Mutating an antibody Fv against a Burkholderia glumae DUF7668 protein

The target was the DUF7668 domain-containing protein from Burkholderia glumae.

Target sequence (residues written without a prefix): MTNADIKSAVSEIVSLLAREDFDALDRRGTLAAGSKESLKNFVADYLRGARRLSMPPPSTYDELDVYETPEPQRRRVDFDLWVDGERSDLTAQIYVEEAPSGTVSALLYDIRVL

Starting Fv (heavy chain H:, light chain L:, each numbered sequentially): VH: QVQLQESGPGLVKPSETLSLTCTVSGFSLSDYHWHWVRQAPGKGLEWLGVIGYDGGYSYNTPFTSRLTISVDTSKNQFSLKLSSVTAADTAVYYCARGVRHPIDHWGQGTLVTVSS VL: EIVLTQSPDFQSVTPKEKVTITCRASQSGSDRSHWYQQKPDQSPKLLIKHAKTLESGIPSRFSGSGSGTDFTLTINSLEAEDAATYYCQQDYSSKATFGQGTKLEIK

Modelled complex:
Amino acid sequence: MTNADIKSAVSEIVSLLAREDFDALDRRGTLAAGSKESLKNFVADYLRGARRLSMPPPSTYDELDVYETPEPQRRRVDFDLWVDGERSDLTAQIYVEEAPSGTVSALLYDIRVL
Amino acid sequence: QVQLQESGPGLVKPSETLSLTCTVSGFSLSDYHWHWVRQAPGKGLEWLGVIGYDGGYSYNTPFTSRLTISVDTSKNQFSLKLSSVTAADTAVYYCARGVRHPIDHWGQGTLVTVSS
Amino acid sequence: EIVLTQSPDFQSVTPKEKVTITCRASQSGSDRSHWYQQKPDQSPKLLIKHAKTLESGIPSRFSGSGSGTDFTLTINSLEAEDAATYYCQQDYSSKATFGQGTKLEIK
Repeated sequence: MTNADIKSAVSEIVSLLAREDFDALDRRGTLAAGSKESLKNFVADYLRGARRLSMPPPSTYDELDVYETPEPQRRRVDFDLWVDGERSDLTAQIYVEEAPSGTVSALLYDIRVL
Repeated sequence: QVQLQESGPGLVKPSETLSLTCTVSGFSLSDYHWHWVRQAPGKGLEWLGVIGYDGGYSYNTPFTSRLTISVDTSKNQFSLKLSSVTAADTAVYYCARGVRHPIDHWGQGTLVTVSS
Repeated sequence: EIVLTQSPDFQSVTPKEKVTITCRASQSGSDRSHWYQQKPDQSPKLLIKHAKTLESGIPSRFSGSGSGTDFTLTINSLEAEDAATYYCQQDYSSKATFGQGTKLEIK
């Protein structure tokens, strides 16, 4: 699994998050089962009505925080979401996995204040 | 209040494995990132690595072949193993807590001496 | 790999003076730079996070600035208790590194 594969998978999830499109995230199978409403509510509570998630600068994908895991086919990425054009402490935690077939998939596992 | 406490042997023989445990109170391990940092006598700070509650980790490049950081959420502990030690590994070892990336809480440190 | 170089390595200073410590990174880290104070026989203490955000409980005489490769810690009116070693840290790609440290002593 290459850095380019990780970058592509993460940017896809983050783009949907920047539009606050949790329905699309859920339809694509990129959320943990049953997590759509809890993630949506957590983000809404963080934003407190007036603020919006926004697209990060493209350069943020060049220096991703990629962590090793005990499973060699899996990486965890912590990505700080952007709010009204500024980097925030609202962090998306994303698992990126490579299947034996070579297919790369990603799961938005959690959103936390980190 | 947050407390981080390092524990383990203060003396390790060359070529053996240095092993330390950090016991955390006042916070759940699942809320933060957990670091090991060391400081050789009279020298600066050296970041060793970090682990999250899910076992996700990142190590400083020179240590990738010798370093293992582990987490035990049931005991609210995380640990350090550094294999094949030499006198150059003599240092005060700190366990520490980070919020995102900055390290906002530090243990008191424990001196580990590598000597015959 | 990123290397952080602090300047100066050592400075003897008079109380009430303004002190400036710099940290230069070998490559850009945006605002992912932090500053720590370490007094003799003590653990480090976080002063400034994300280049310019003052940590809770830290006196307002401390400030941070910069982005990219060049970062600065400023002590606007030095107190005797500020005699310590200061470290910058930068985070990049899930890793971190520290500068070599700057020791301040009181004249």

All structures and binding changes here were predicted by computation, and none was observed in an experiment.

1. The first variant combined H:S58I in CDR-H2 with H:H101K in CDR-H3. The serine had rested against Y67, and the histidine had hydrogen-bonded to D65. The pair ranked far lower than the starting design and was dropped. The isoleucine touched V66 and Y67, but L:S94 lost its contact with Y67, and the lysine lay against D65 without a hydrogen bond or salt bridge. The lost bond or crowding around Y67 could have been responsible.

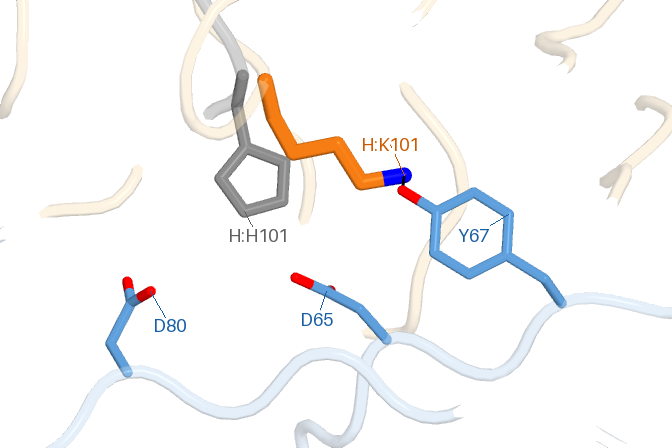
H:H101K beside D65, Y67 and D80, with the old side chain in gray, the new one in orange and target residues in blue. The close-ups each come from a single predicted structure, whose polar contacts are dashed; the discussion ignores those that don't recur across predictions.

2. H:Y53I and H:Y57W replaced two CDR-H2 tyrosines. H:Y53 had leaned on R112, while H:Y57 had touched E68 and shared a backbone-to-backbone hydrogen bond with it. The ranking hardly moved, so the starting design stayed. The isoleucine still met R112, and the tryptophan kept both E68 interactions while reaching T69 and P70. Covering more of that target loop brought no evident benefit.

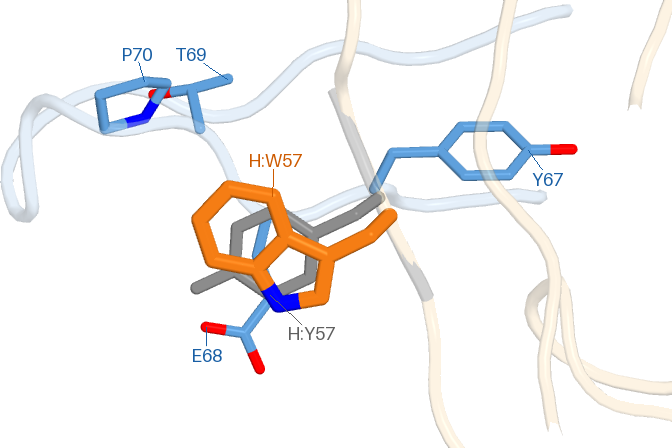
H:Y57W with target residues Y67, E68, T69 and P70.

3. H:Y57F removed just the hydroxyl from the tyrosine lying against E68. It was computed to be roughly neutral and was not kept. The phenylalanine preserved the backbone bond and touched E68 and T69, suggesting that the hydroxyl contributed little.

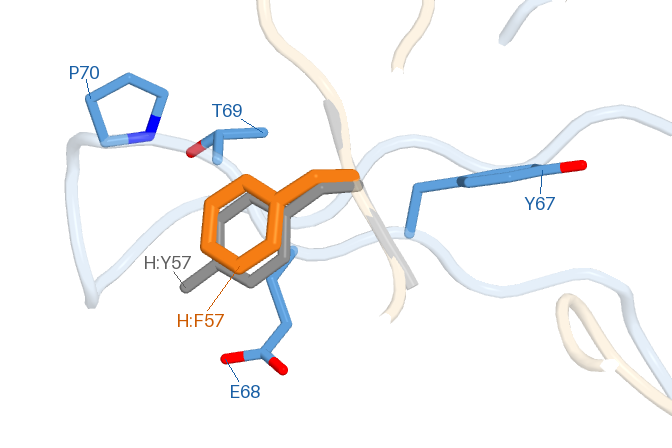
H:Y57F alongside the target stretch from Y67 to P70.

4. H:G56S added a side chain to a CDR-H2 glycine that had only grazed Y67, E68 and R76. This variant ranked higher and became the running best. The serine settled against R76, on a target strand. As the only mutation it earned the credit, probably by filling a small gap beside the arginine.

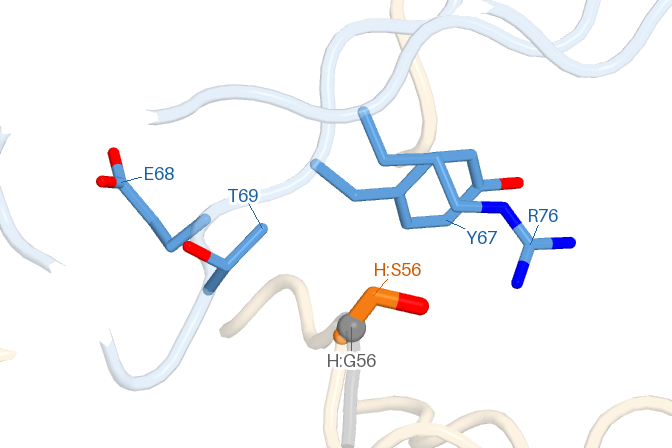
H:G56S among Y67, E68, T69 and R76 of the target.

5. H:V99K in CDR-H3 came with L:S94A in CDR-L3. The valine had touched the target's terminal residue, L114, and the serine had contacted D65 and Y67 while hydrogen-bonding to the V66 backbone. The combination was computed to be favorable, and both mutations joined the running best. The lysine still lay against target L114. The alanine gave up the V66 bond but stayed against D65 and Y67, with a backbone hydrogen bond to D65. These contacts did not explain the gain, although added positive charge may have suited this acidic site.

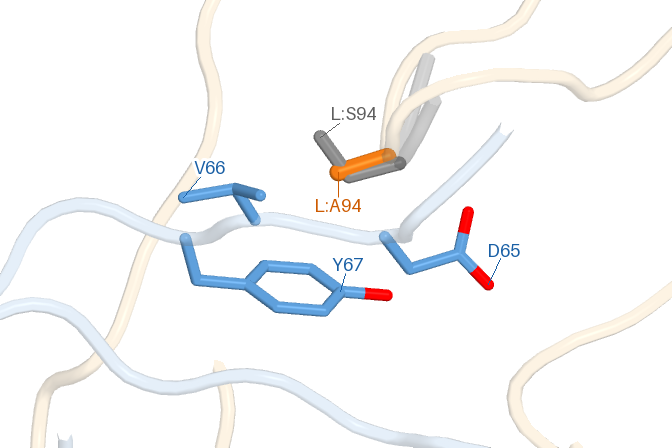
L:S94A next to target D65, V66 and Y67.

6. H:D54W and H:S58L put hydrophobic side chains into CDR-H2. The aspartate had sat against R76, forming a salt bridge with it and a hydrogen bond with Y95, and the serine had touched Y67. The variant ranked far worse than the running best and was discarded. The tryptophan contacted only Q93, whereas the leucine still met Y67. Losing the aspartate's polar interactions was the likeliest cause, though a cost from extra bulk at H:58 could not be excluded.

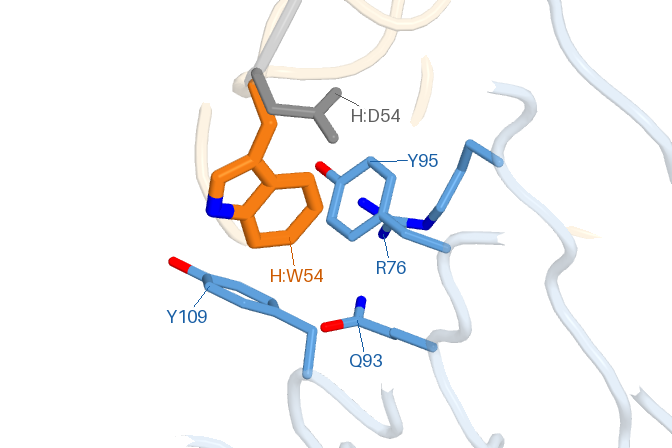
H:D54W with target R76, Q93, Y95 and Y109.

7. L:S93G removed the side chain of a CDR-L3 serine whose backbone had hydrogen-bonded to D65. It ranked about level with the running best, which stood. The glycine only brushed the stretch from E63 to V66, while L:A94 picked up V66 and H:R100 touched target L114 and was no longer near the like-charged R87. Those shifts may have offset the missing bond.

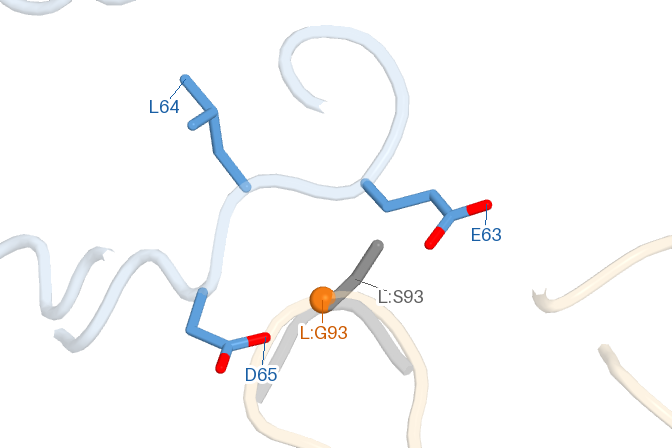
L:S93G near target E63, L64 and D65.

8. H:G52L was paired with H:Y57T in CDR-H2. The glycine had made no consistent target contact, and the tyrosine had covered E68 and T69 in addition to its backbone bond with E68. There was no appreciable change in rank, and the pair was set aside. The leucine reached Y67 and R76, while the threonine kept only the backbone bond. Either packing gained at one position balanced packing lost at the other, or neither mattered much.

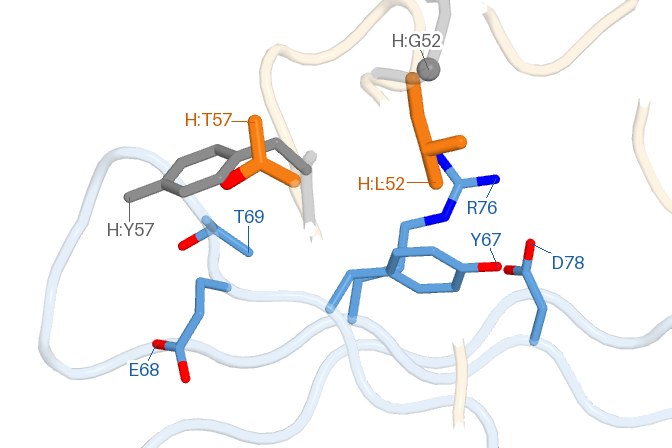
H:Y57T and H:G52L with target Y67, E68, T69, R76 and D78.

9. H:S30Q lengthened a CDR-H1 residue whose backbone had hydrogen-bonded to R112. The result was essentially a tie, leaving the running best in place. The glutamine had no lasting contact with the target, but elsewhere H:R100 met T91 and L:Y92 hydrogen-bonded to E63. The R112 bond therefore seemed either minor or replaceable.

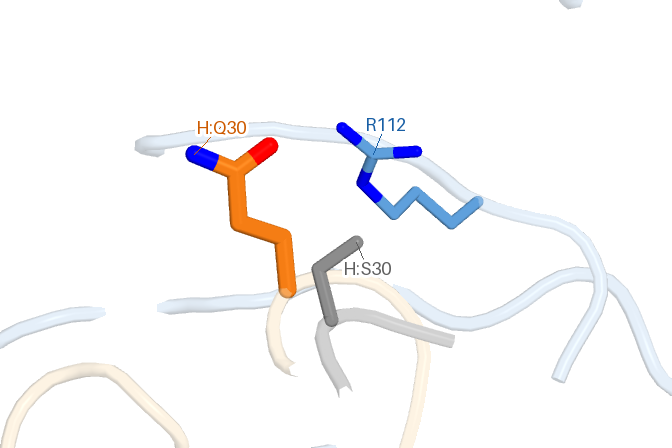
H:S30Q and target R112.

10. H:G55S in CDR-H2 accompanied L:A94L in CDR-L3. The glycine had skimmed E68 and P70, and the alanine had contacted Y67 and D65, bonding to the latter through its backbone. Together they were computed to make little difference and were not adopted. The serine touched P70 and the leucine reproduced the alanine's contacts. Around Y67, H:H33 and H:S56 gained interactions as H:S58 lost one, which looked like a reshuffle with no net benefit.

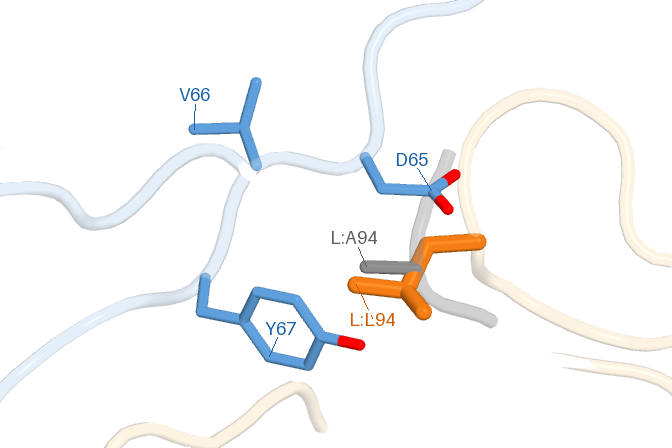
L:A94L beside target D65, V66 and Y67.

11. L:R32Y in CDR-L1 and L:A94Y in CDR-L3 introduced two tyrosines. The arginine had formed a salt bridge with D65 while sitting near the positive R87, and the alanine had lain against D65 and Y67. This variant was computed to be strongly unfavorable and went no further. L:Y32 hydrogen-bonded to D80 and touched R87, and L:Y94 spread over D65, V66 and Y67. However, D65 lost both the salt bridge and the backbone bond from L:94, which probably outweighed the new contacts.

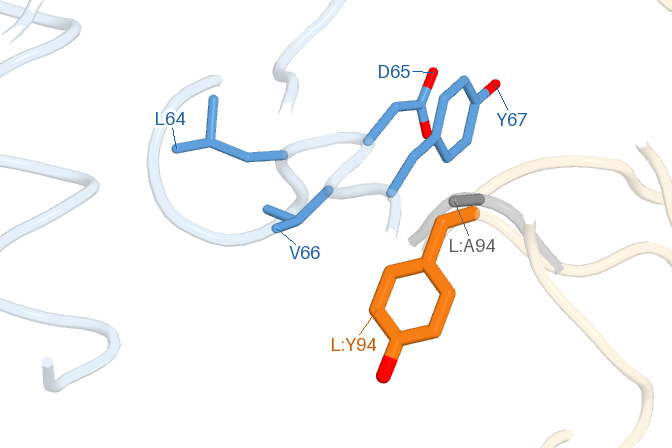
L:A94Y with target L64, D65, V66 and Y67.

12. L:S28I changed a CDR-L1 serine in glancing contact with E63. Its rank was much the same as that of the running best, so the serine stayed. The isoleucine made equally little contact with E63, suggesting that the position was too peripheral for a hydrophobic side chain to help.

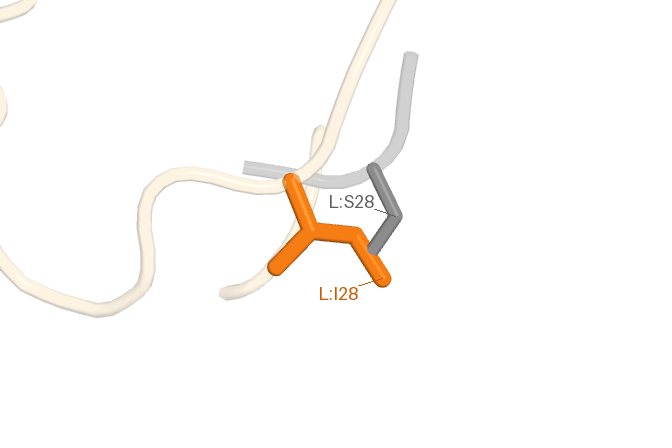
L:S28I, with no target residue near enough to be drawn.

13. L:S93D put a negative charge where the serine's backbone had bonded to D65. It ranked neither clearly higher nor lower and was not retained. The aspartate lost that bond and only loosely approached target L64, D65 and V66, while H:H33 and H:S56 gained hydrogen bonds to R76. As with glycine here, the D65 bond appeared dispensable.

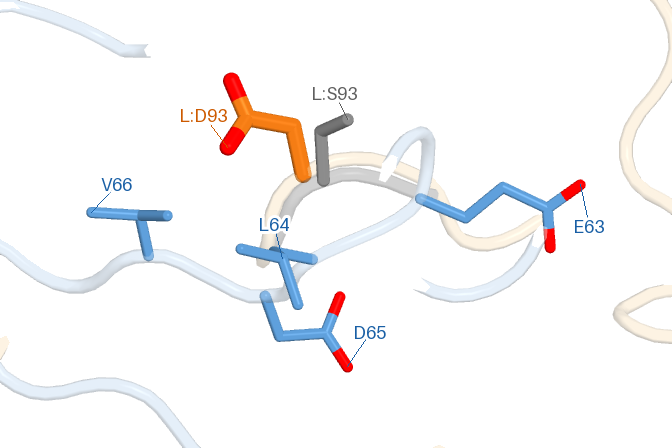
L:S93D near target E63, L64, D65 and V66.

14. H:G52L was tried with L:Y92R in CDR-L3. The glycine had lacked a stable target partner, and the tyrosine had scarcely reached D65. This variant ranked better and became the running best. The leucine again met Y67 and R76, and the arginine lay against E63 in a salt bridge. H:R100 also gained a salt bridge with D78 and was no longer close to R87, while H:H33 lost its contacts with Y67 and D78. Better charge pairing plausibly helped, but neither mutation was tested alone, so the credit could not be divided.

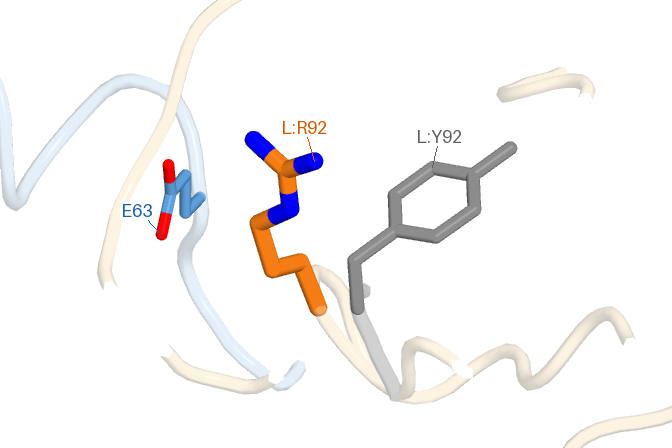
L:Y92R and target E63.

15. H:D54W and H:S56Y placed two aromatic rings in CDR-H2. Both original residues had touched R76, with the aspartate supplying the salt bridge to it and the hydrogen bond to Y95. The variant ranked far lower than the running best and was rejected. The tyrosine covered Y67, T69, R76 and Y95, but the tryptophan merely grazed P70. As in variant 6, the loss of the aspartate was the leading suspect, and the tyrosine's broad contact did not rescue it.

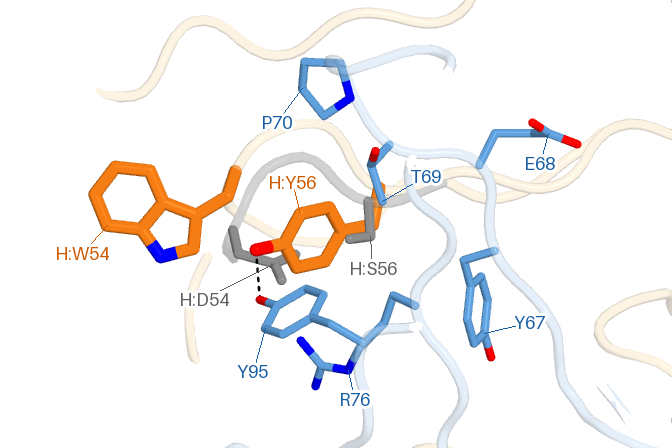
H:S56Y and H:D54W with target Y67, E68, T69, P70, R76 and Y95.

The best design overall was variant 14, which carried H:G52L, H:G56S, H:V99K, L:Y92R and L:S94A. It ranked far higher than the starting design, and its interface was predicted with confidence.

Final Fv: VH: QVQLQESGPGLVKPSETLSLTCTVSGFSLSDYHWHWVRQAPGKGLEWLGVILYDGSYSYNTPFTSRLTISVDTSKNQFSLKLSSVTAADTAVYYCARGKRHPIDHWGQGTLVTVSS VL: EIVLTQSPDFQSVTPKEKVTITCRASQSGSDRSHWYQQKPDQSPKLLIKHAKTLESGIPSRFSGSGSGTDFTLTINSLEAEDAATYYCQQDRSAKATFGQGTKLEIK

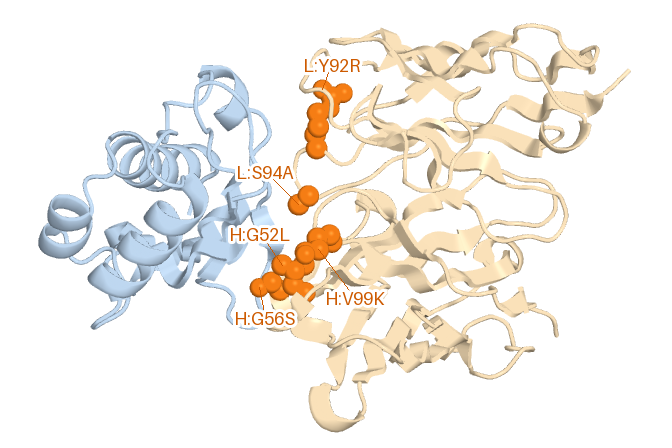
The whole final complex, with the target in pale blue, the binder in pale orange and the side chains that differ from the start as orange spheres.

Overall, the predictions favored a binder that matched this target's charges. The acidic residues called for arginines: L:R92 paired with E63, L:R32 with D65, and H:R100 with D65, D78 and D80. The target's arginines called for aspartates, with H:D31 facing R112 and H:D54 engaging both R76 and Y95.

Between those charge pairs, the favored design surrounded Y67 and R76 with small or aliphatic side chains: valine at H:50, leucine at H:52, serines at H:56 and H:58, and alanine at L:94. A lysine at H:99 lay against target L114. H:57 held E68 through its backbone with every side chain tried, and L:28, L:93 and H:30 tolerated the tested substitutions without gain.

The predictions argued most clearly against trading a salt bridge for aromatic bulk, as at H:54 or L:32. Larger hydrophobic residues at H:58, lysine at H:101, and tyrosine at H:56 or L:94 also appeared only in variants that ranked far worse. Each of those variants held two mutations, so the warnings applied most firmly to the combinations.